User: An arginine on a helix overlooks a largely hydrophobic strand at this site on a multidrug transporter from Nitrospira sp. How does the starting nanobody meet it?

Target: MPKNIVVLIREDPQKSHRASEAIRIALGLSTGPNPLKIILIGHAKYLVTEEAYDLPDGEMLEKYLPVIQNLNIPVLLDREFQEKMSYDSEFSLQKLSNVEMAGIVADADRVLVF

Starting nanobody: QVQLQESGGGLVQAGGSLRLSCAVSGSILSIGGVDWYRQAPGKQRELVASLTDDGGTNYADSVKGRFTITRDNAKNTVYLQMNSLKPEDTAVYYCHALISAISSPGVDEYYWGQGTQVTVSS

Reply: Every structure and binding call here is predicted, and none is measured. With each chain numbered sequentially, that arginine is the target's R18. The binder's CDR3 loop reaches it and runs along the target's strand, R110 to F114. The binder's framework residues Y37, R45 and W112 meet the helix around target A106.

User: Do L98S and E109G make this binder stickier to the target?

Reply: No, it is predicted to be far less sticky. In the parent sequence, L98 rests against target V113, while E109 forms a salt bridge with target R110 and touches L112. The design has no reliable pose, plausibly because serine offers little hydrophobic surface and glycine no charge.

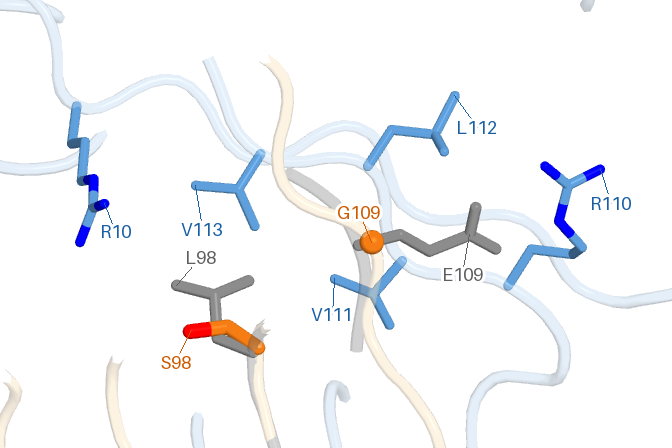
L98S and E109G on the parent's pose near target R110, L112 and V113, with old side chains gray, new ones orange and target residues blue. In every panel, a dashed line is a polar contact in that particular model; a bond that most other predictions lack is treated as absent in the text.

User: If L98Y and Y110T went in, would the complex be more or less stable?

Reply: Much less stable, by prediction, with no settled pose. The binder's Y110 lies against target V105, V111 and V113 and shares a backbone hydrogen bond with V111. Threonine probably covers too little of that patch, and tyrosine may crowd position 98.

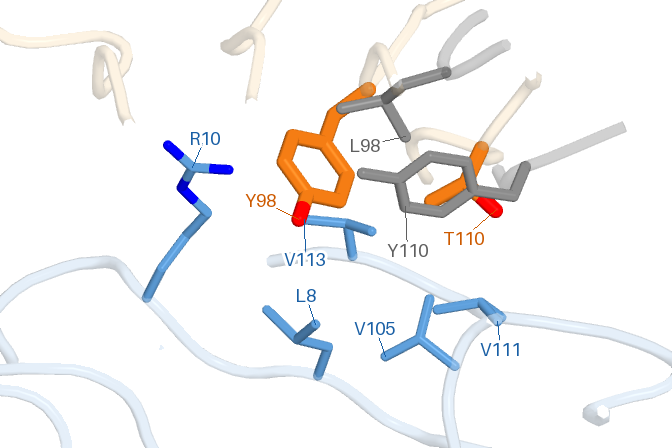
L98Y and Y110T beside target V105, V111 and V113.

User: Do G106A and Y110K leave affinity intact?

Reply: No, predicted affinity drops sharply, and the placement becomes uncertain. The binder's G106 hydrogen-bonds through its backbone to target R18, which alanine could in principle also do. Lysine's charge among the target's valines is the likelier problem, though the substitutions are not separated.

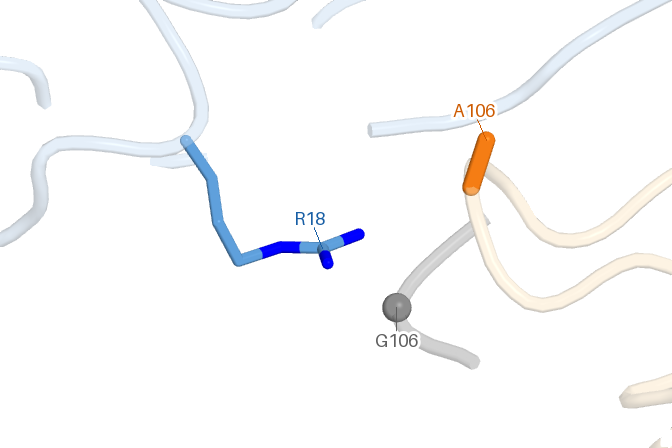
G106A on the parent's pose near target R18.

User: Are V107A and D108E deleterious to binding?

Reply: Yes, they are predicted to be strongly deleterious. The binder's V107 nestles against target L112 and F114, and D108 pairs backbone to backbone with V113. No dependable pose remains. Alanine gives up hydrophobic surface, and the longer glutamate may disturb the pairing.

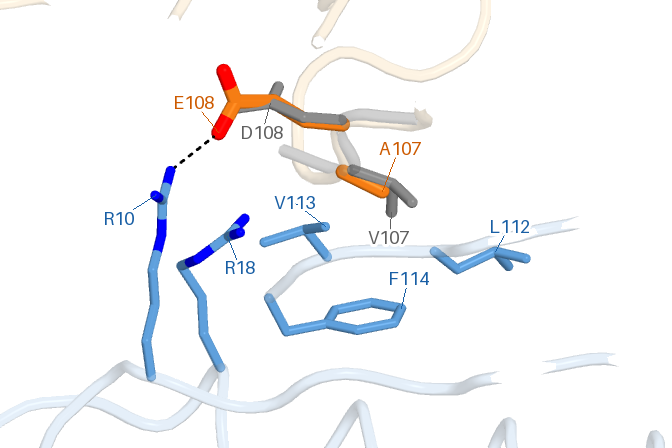
V107A and D108E near target L112, V113 and F114.

User: Tell me what D53E and V107I do to affinity.

Reply: They raise it in the prediction, and this design becomes the parent sequence. In the binder's CDR2, D53 only grazes target R10, whereas E53 forms a salt bridge with it. I107 meets target L112 and F114 as valine does. Glutamate's extra reach is the more visible explanation, although both change together.

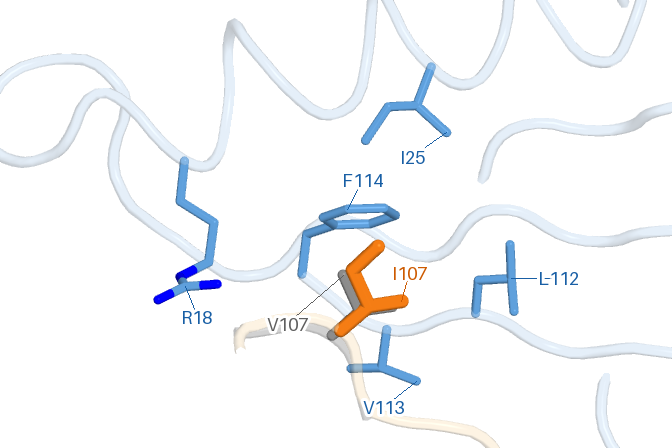
V107I beside target L112 and F114.

User: Do D108Y and Y110K make the binder stickier?

Reply: No, it is expected to be far less sticky, and it cannot be placed with confidence. In this parent, D108 also forms a salt bridge with target R10. Tyrosine removes that charge, while lysine takes the aromatic ring away from the target's valines.

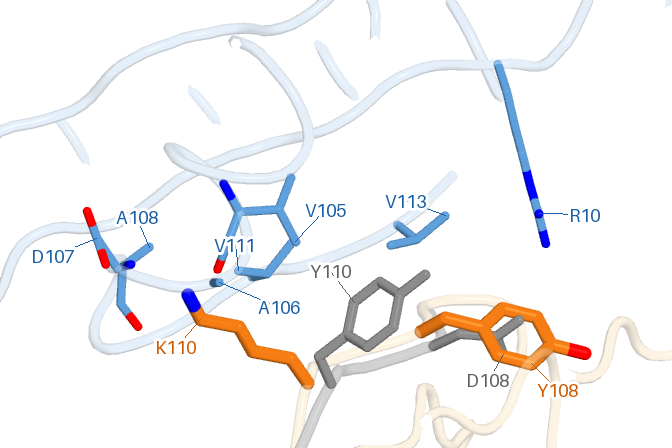
D108Y and Y110K on the parent's pose near target R10, V105, V111 and V113.

User: With D108E and E109D, is the complex more or less stable?

Reply: The modelled complex is much less stable and has no clear pose. The binder's D108 pairs with target R10, and E109 with target R110. Both stay acidic, so side-chain length appears to matter at one or both positions.

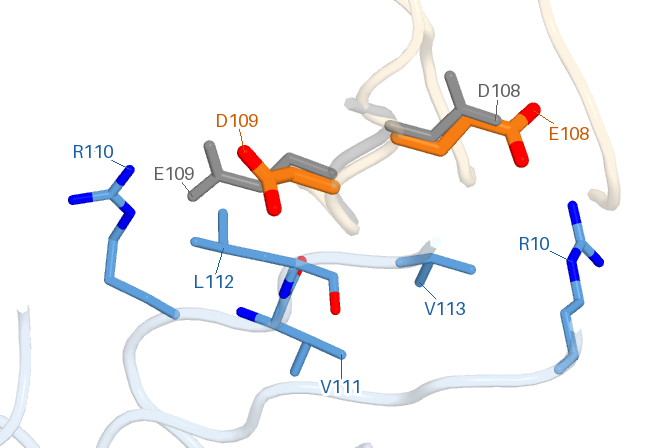
D108E and E109D on the parent's pose near target R10 and R110.

User: Is affinity intact after G32P and E53S?

Reply: No, predicted affinity drops. The binder's position 32, in CDR1, makes no lasting target contact as glycine or proline. Serine at 53 loses the salt bridge to target R10, which could explain the drop, though proline may also alter its loop.

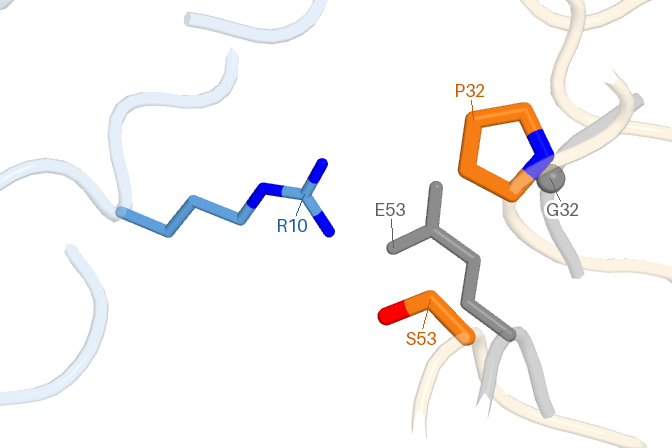
G32P and E53S with target R10.

User: Are D108I and Y110M deleterious?

Reply: Yes, severely so in the prediction, and the binder adopts a different pose. The contacts of these positions with target R10 and the valines disappear. I108 instead meets target Y87 and S89, while M110 meets L77, K84, Y87 and K95. The original residues may help specify where the loop docks.

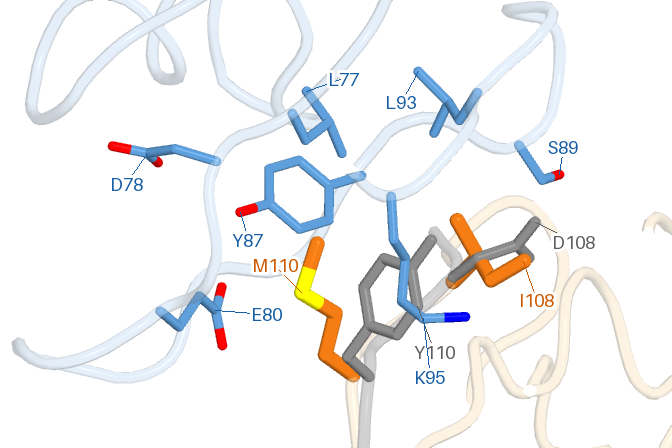
D108I and Y110M near target L77, Y87, S89 and K95, with the parent laid onto the new pose.

User: What do G33P and I107V do to affinity?

Reply: They raise predicted affinity, and both carry forward. The restored V107 still contacts target L112 and F114, and the binder's position 33 has no stable contact before or after. Elsewhere, binder R45 gains packing on target A106 and recovers its salt bridge to D107, while binder H96 settles against target V105. Proline may stiffen CDR1 and adjust the seating, but its effect is not isolated.

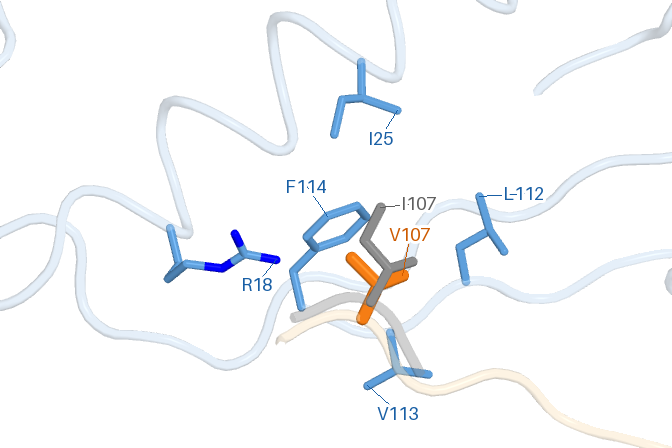
I107V beside target L112 and F114.

User: Is the binder stickier with L98F and Y110I?

Reply: No, it is predicted to be much less sticky, with no trustworthy pose. The binder's L98 and Y110 both lean on target V113. Their replacements are hydrophobic too, suggesting that this patch needs the right shape as well as nonpolar chemistry.

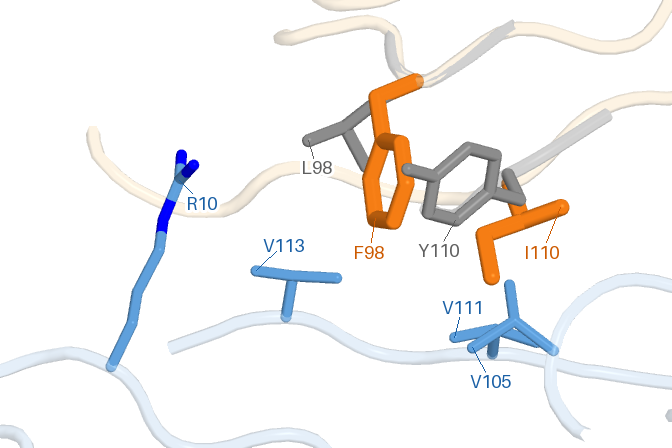
L98F and Y110I on the parent's pose near target V105, V111 and V113.

User: Would L29R and S104A make the complex more or less stable?

Reply: More stable, as computed, so this becomes the parent sequence. Neither binder position, 29 in CDR1 or 104 in CDR3, touches the target consistently before or after. The contacts do not explain the gain.

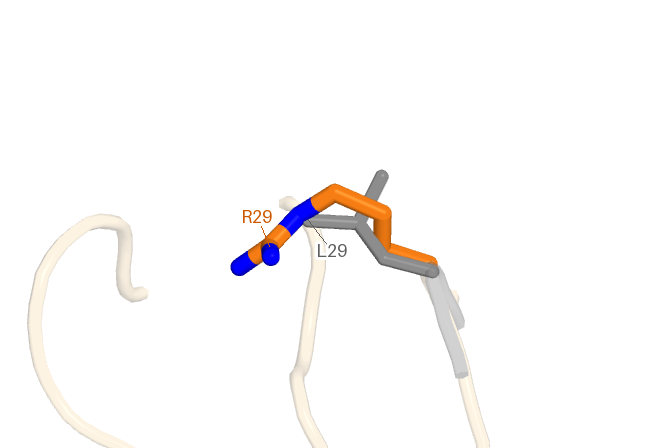
L29R, with no target residue close enough to draw.

User: Do G106N and V107H leave affinity intact?

Reply: Yes, predicted affinity is about the same, and the parent sequence stays. The backbone hydrogen bond from binder G106 to target R18 is lost, with asparagine only brushing R18 and F114. Histidine takes over valine's contact with target L112 and F114. These positions seem to have some latitude, unless the effects offset each other.

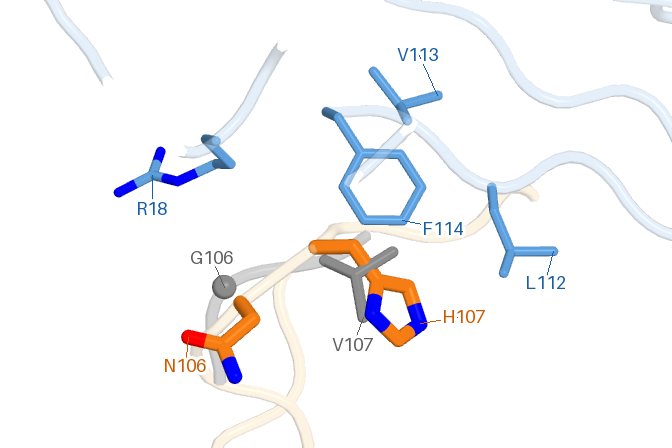
G106N and V107H near target R18, L112 and F114.

User: Are G106I and D108L deleterious?

Reply: Yes, they are expected to be highly deleterious, leaving no convincing pose. Leucine cannot replace the salt bridge from binder D108 to target R10. Branched isoleucine may also restrict the loop where glycine meets target R18.

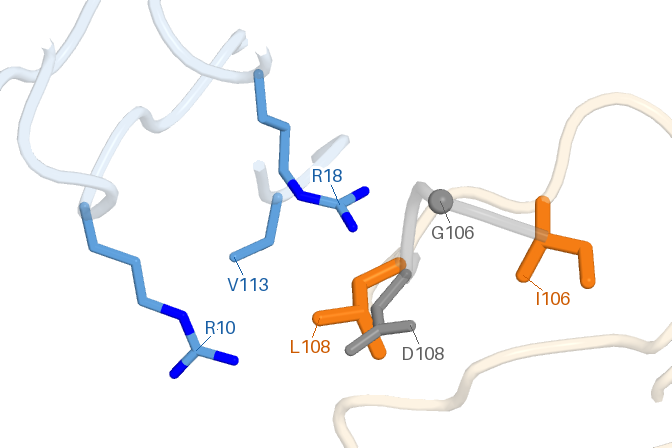
G106I and D108L on the parent's pose near target R10, R18 and V113.

User: Tell me what D108I and Y110E do to affinity.

Reply: They lower it greatly in the prediction, and the pose is unresolved. Isoleucine removes the acid facing target R10, while glutamate brings a charge to the valines that binder Y110 covers. Each seems mismatched to its surroundings.

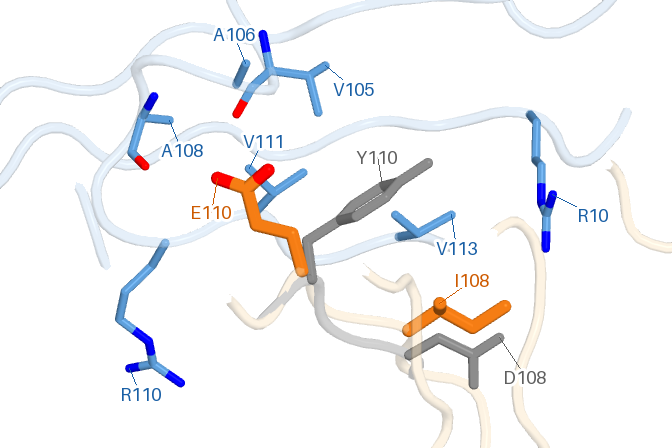
D108I and Y110E on the parent's pose near target R10, V105, V111 and V113.

User: Do E53G and H96L make the binder stickier?

Reply: No, it is predicted to be far less sticky and lacks a reliable placement. Glycine gives up the binder's E53 bridge to target R10, and leucine replaces the H96 ring lying against target V105. Either loss could contribute.

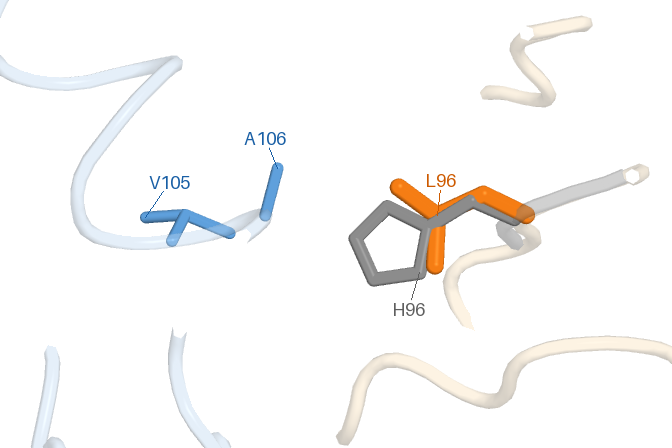
H96L on the parent's pose near target V105 and A106.

User: Is the complex more or less stable with L98V and D108E?

Reply: Much less stable in the model, although the local contacts survive. V98 still touches target V113. E108 keeps the R10 bridge and the V113 backbone bond, and adds packing on V113. Binder P33 and L47 newly touch target R10 and A102, respectively, but R45 loses target A106 and D107, and H96 loses V105. The changed side-chain lengths may shift the binder against the helix.

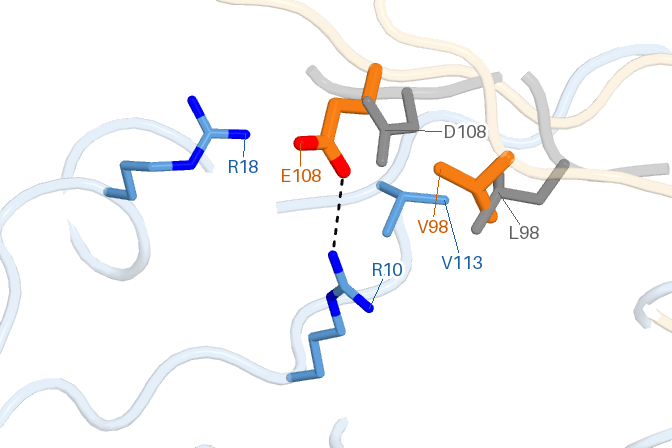
L98V and D108E near target R10 and V113.

User: Does affinity remain intact with G106E and E109L?

Reply: No, predicted affinity falls steeply. The binder's E106 keeps the backbone bond to target R18, and L109 still touches target L112, but the salt bridge to R110 is gone. That is the visible loss, although replacing glycine could also strain the loop.

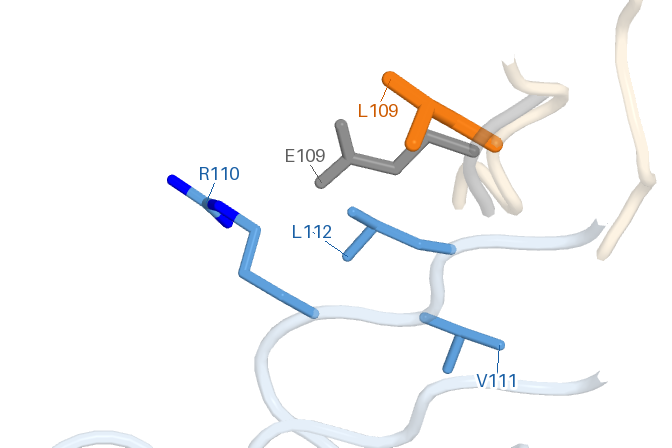
E109L beside target R110, V111 and L112.

User: Which design is best overall, and what does this target want?

Reply: The best carries L29R, G33P, D53E and S104A. It is predicted to bind far better than the start, with a confidently modelled interface.

Its sequence is: QVQLQESGGGLVQAGGSLRLSCAVSGSIRSIGPVDWYRQAPGKQRELVASLTEDGGTNYADSVKGRFTITRDNAKNTVYLQMNSLKPEDTAVYYCHALISAISAPGVDEYYWGQGTQVTVSS

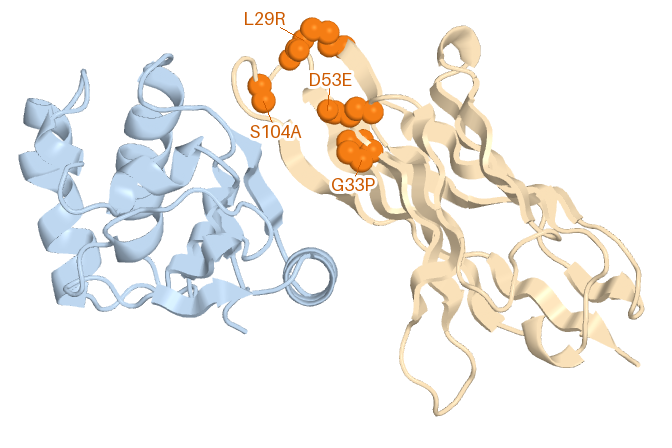
The final complex, with the target pale blue, the binder pale orange and side chains that differ from the start as orange spheres.

The predictions favor a CDR3 that pairs its backbone with the target's strand at V111 and V113. They favor binder L98 and aromatic Y110 over the target's valines, with H96 beside V105. Binder Y37, R45 and W112 hold the helix at target A106, and R45 bridges to D107. The target's arginines call for acids of suitable length: binder E53 and D108 for R10, and E109 for R110.

There is more freedom at binder position 107, where valine, isoleucine and histidine all meet target L112 and F114, and at 106, where asparagine is tolerated alongside H107. The predictions argue against removing those acids or placing charge on the valine patch. Every design that alters binder 98, 108, 109 or 110 fares far worse, even with conservative replacements, though paired substitutions leave each position's share uncertain.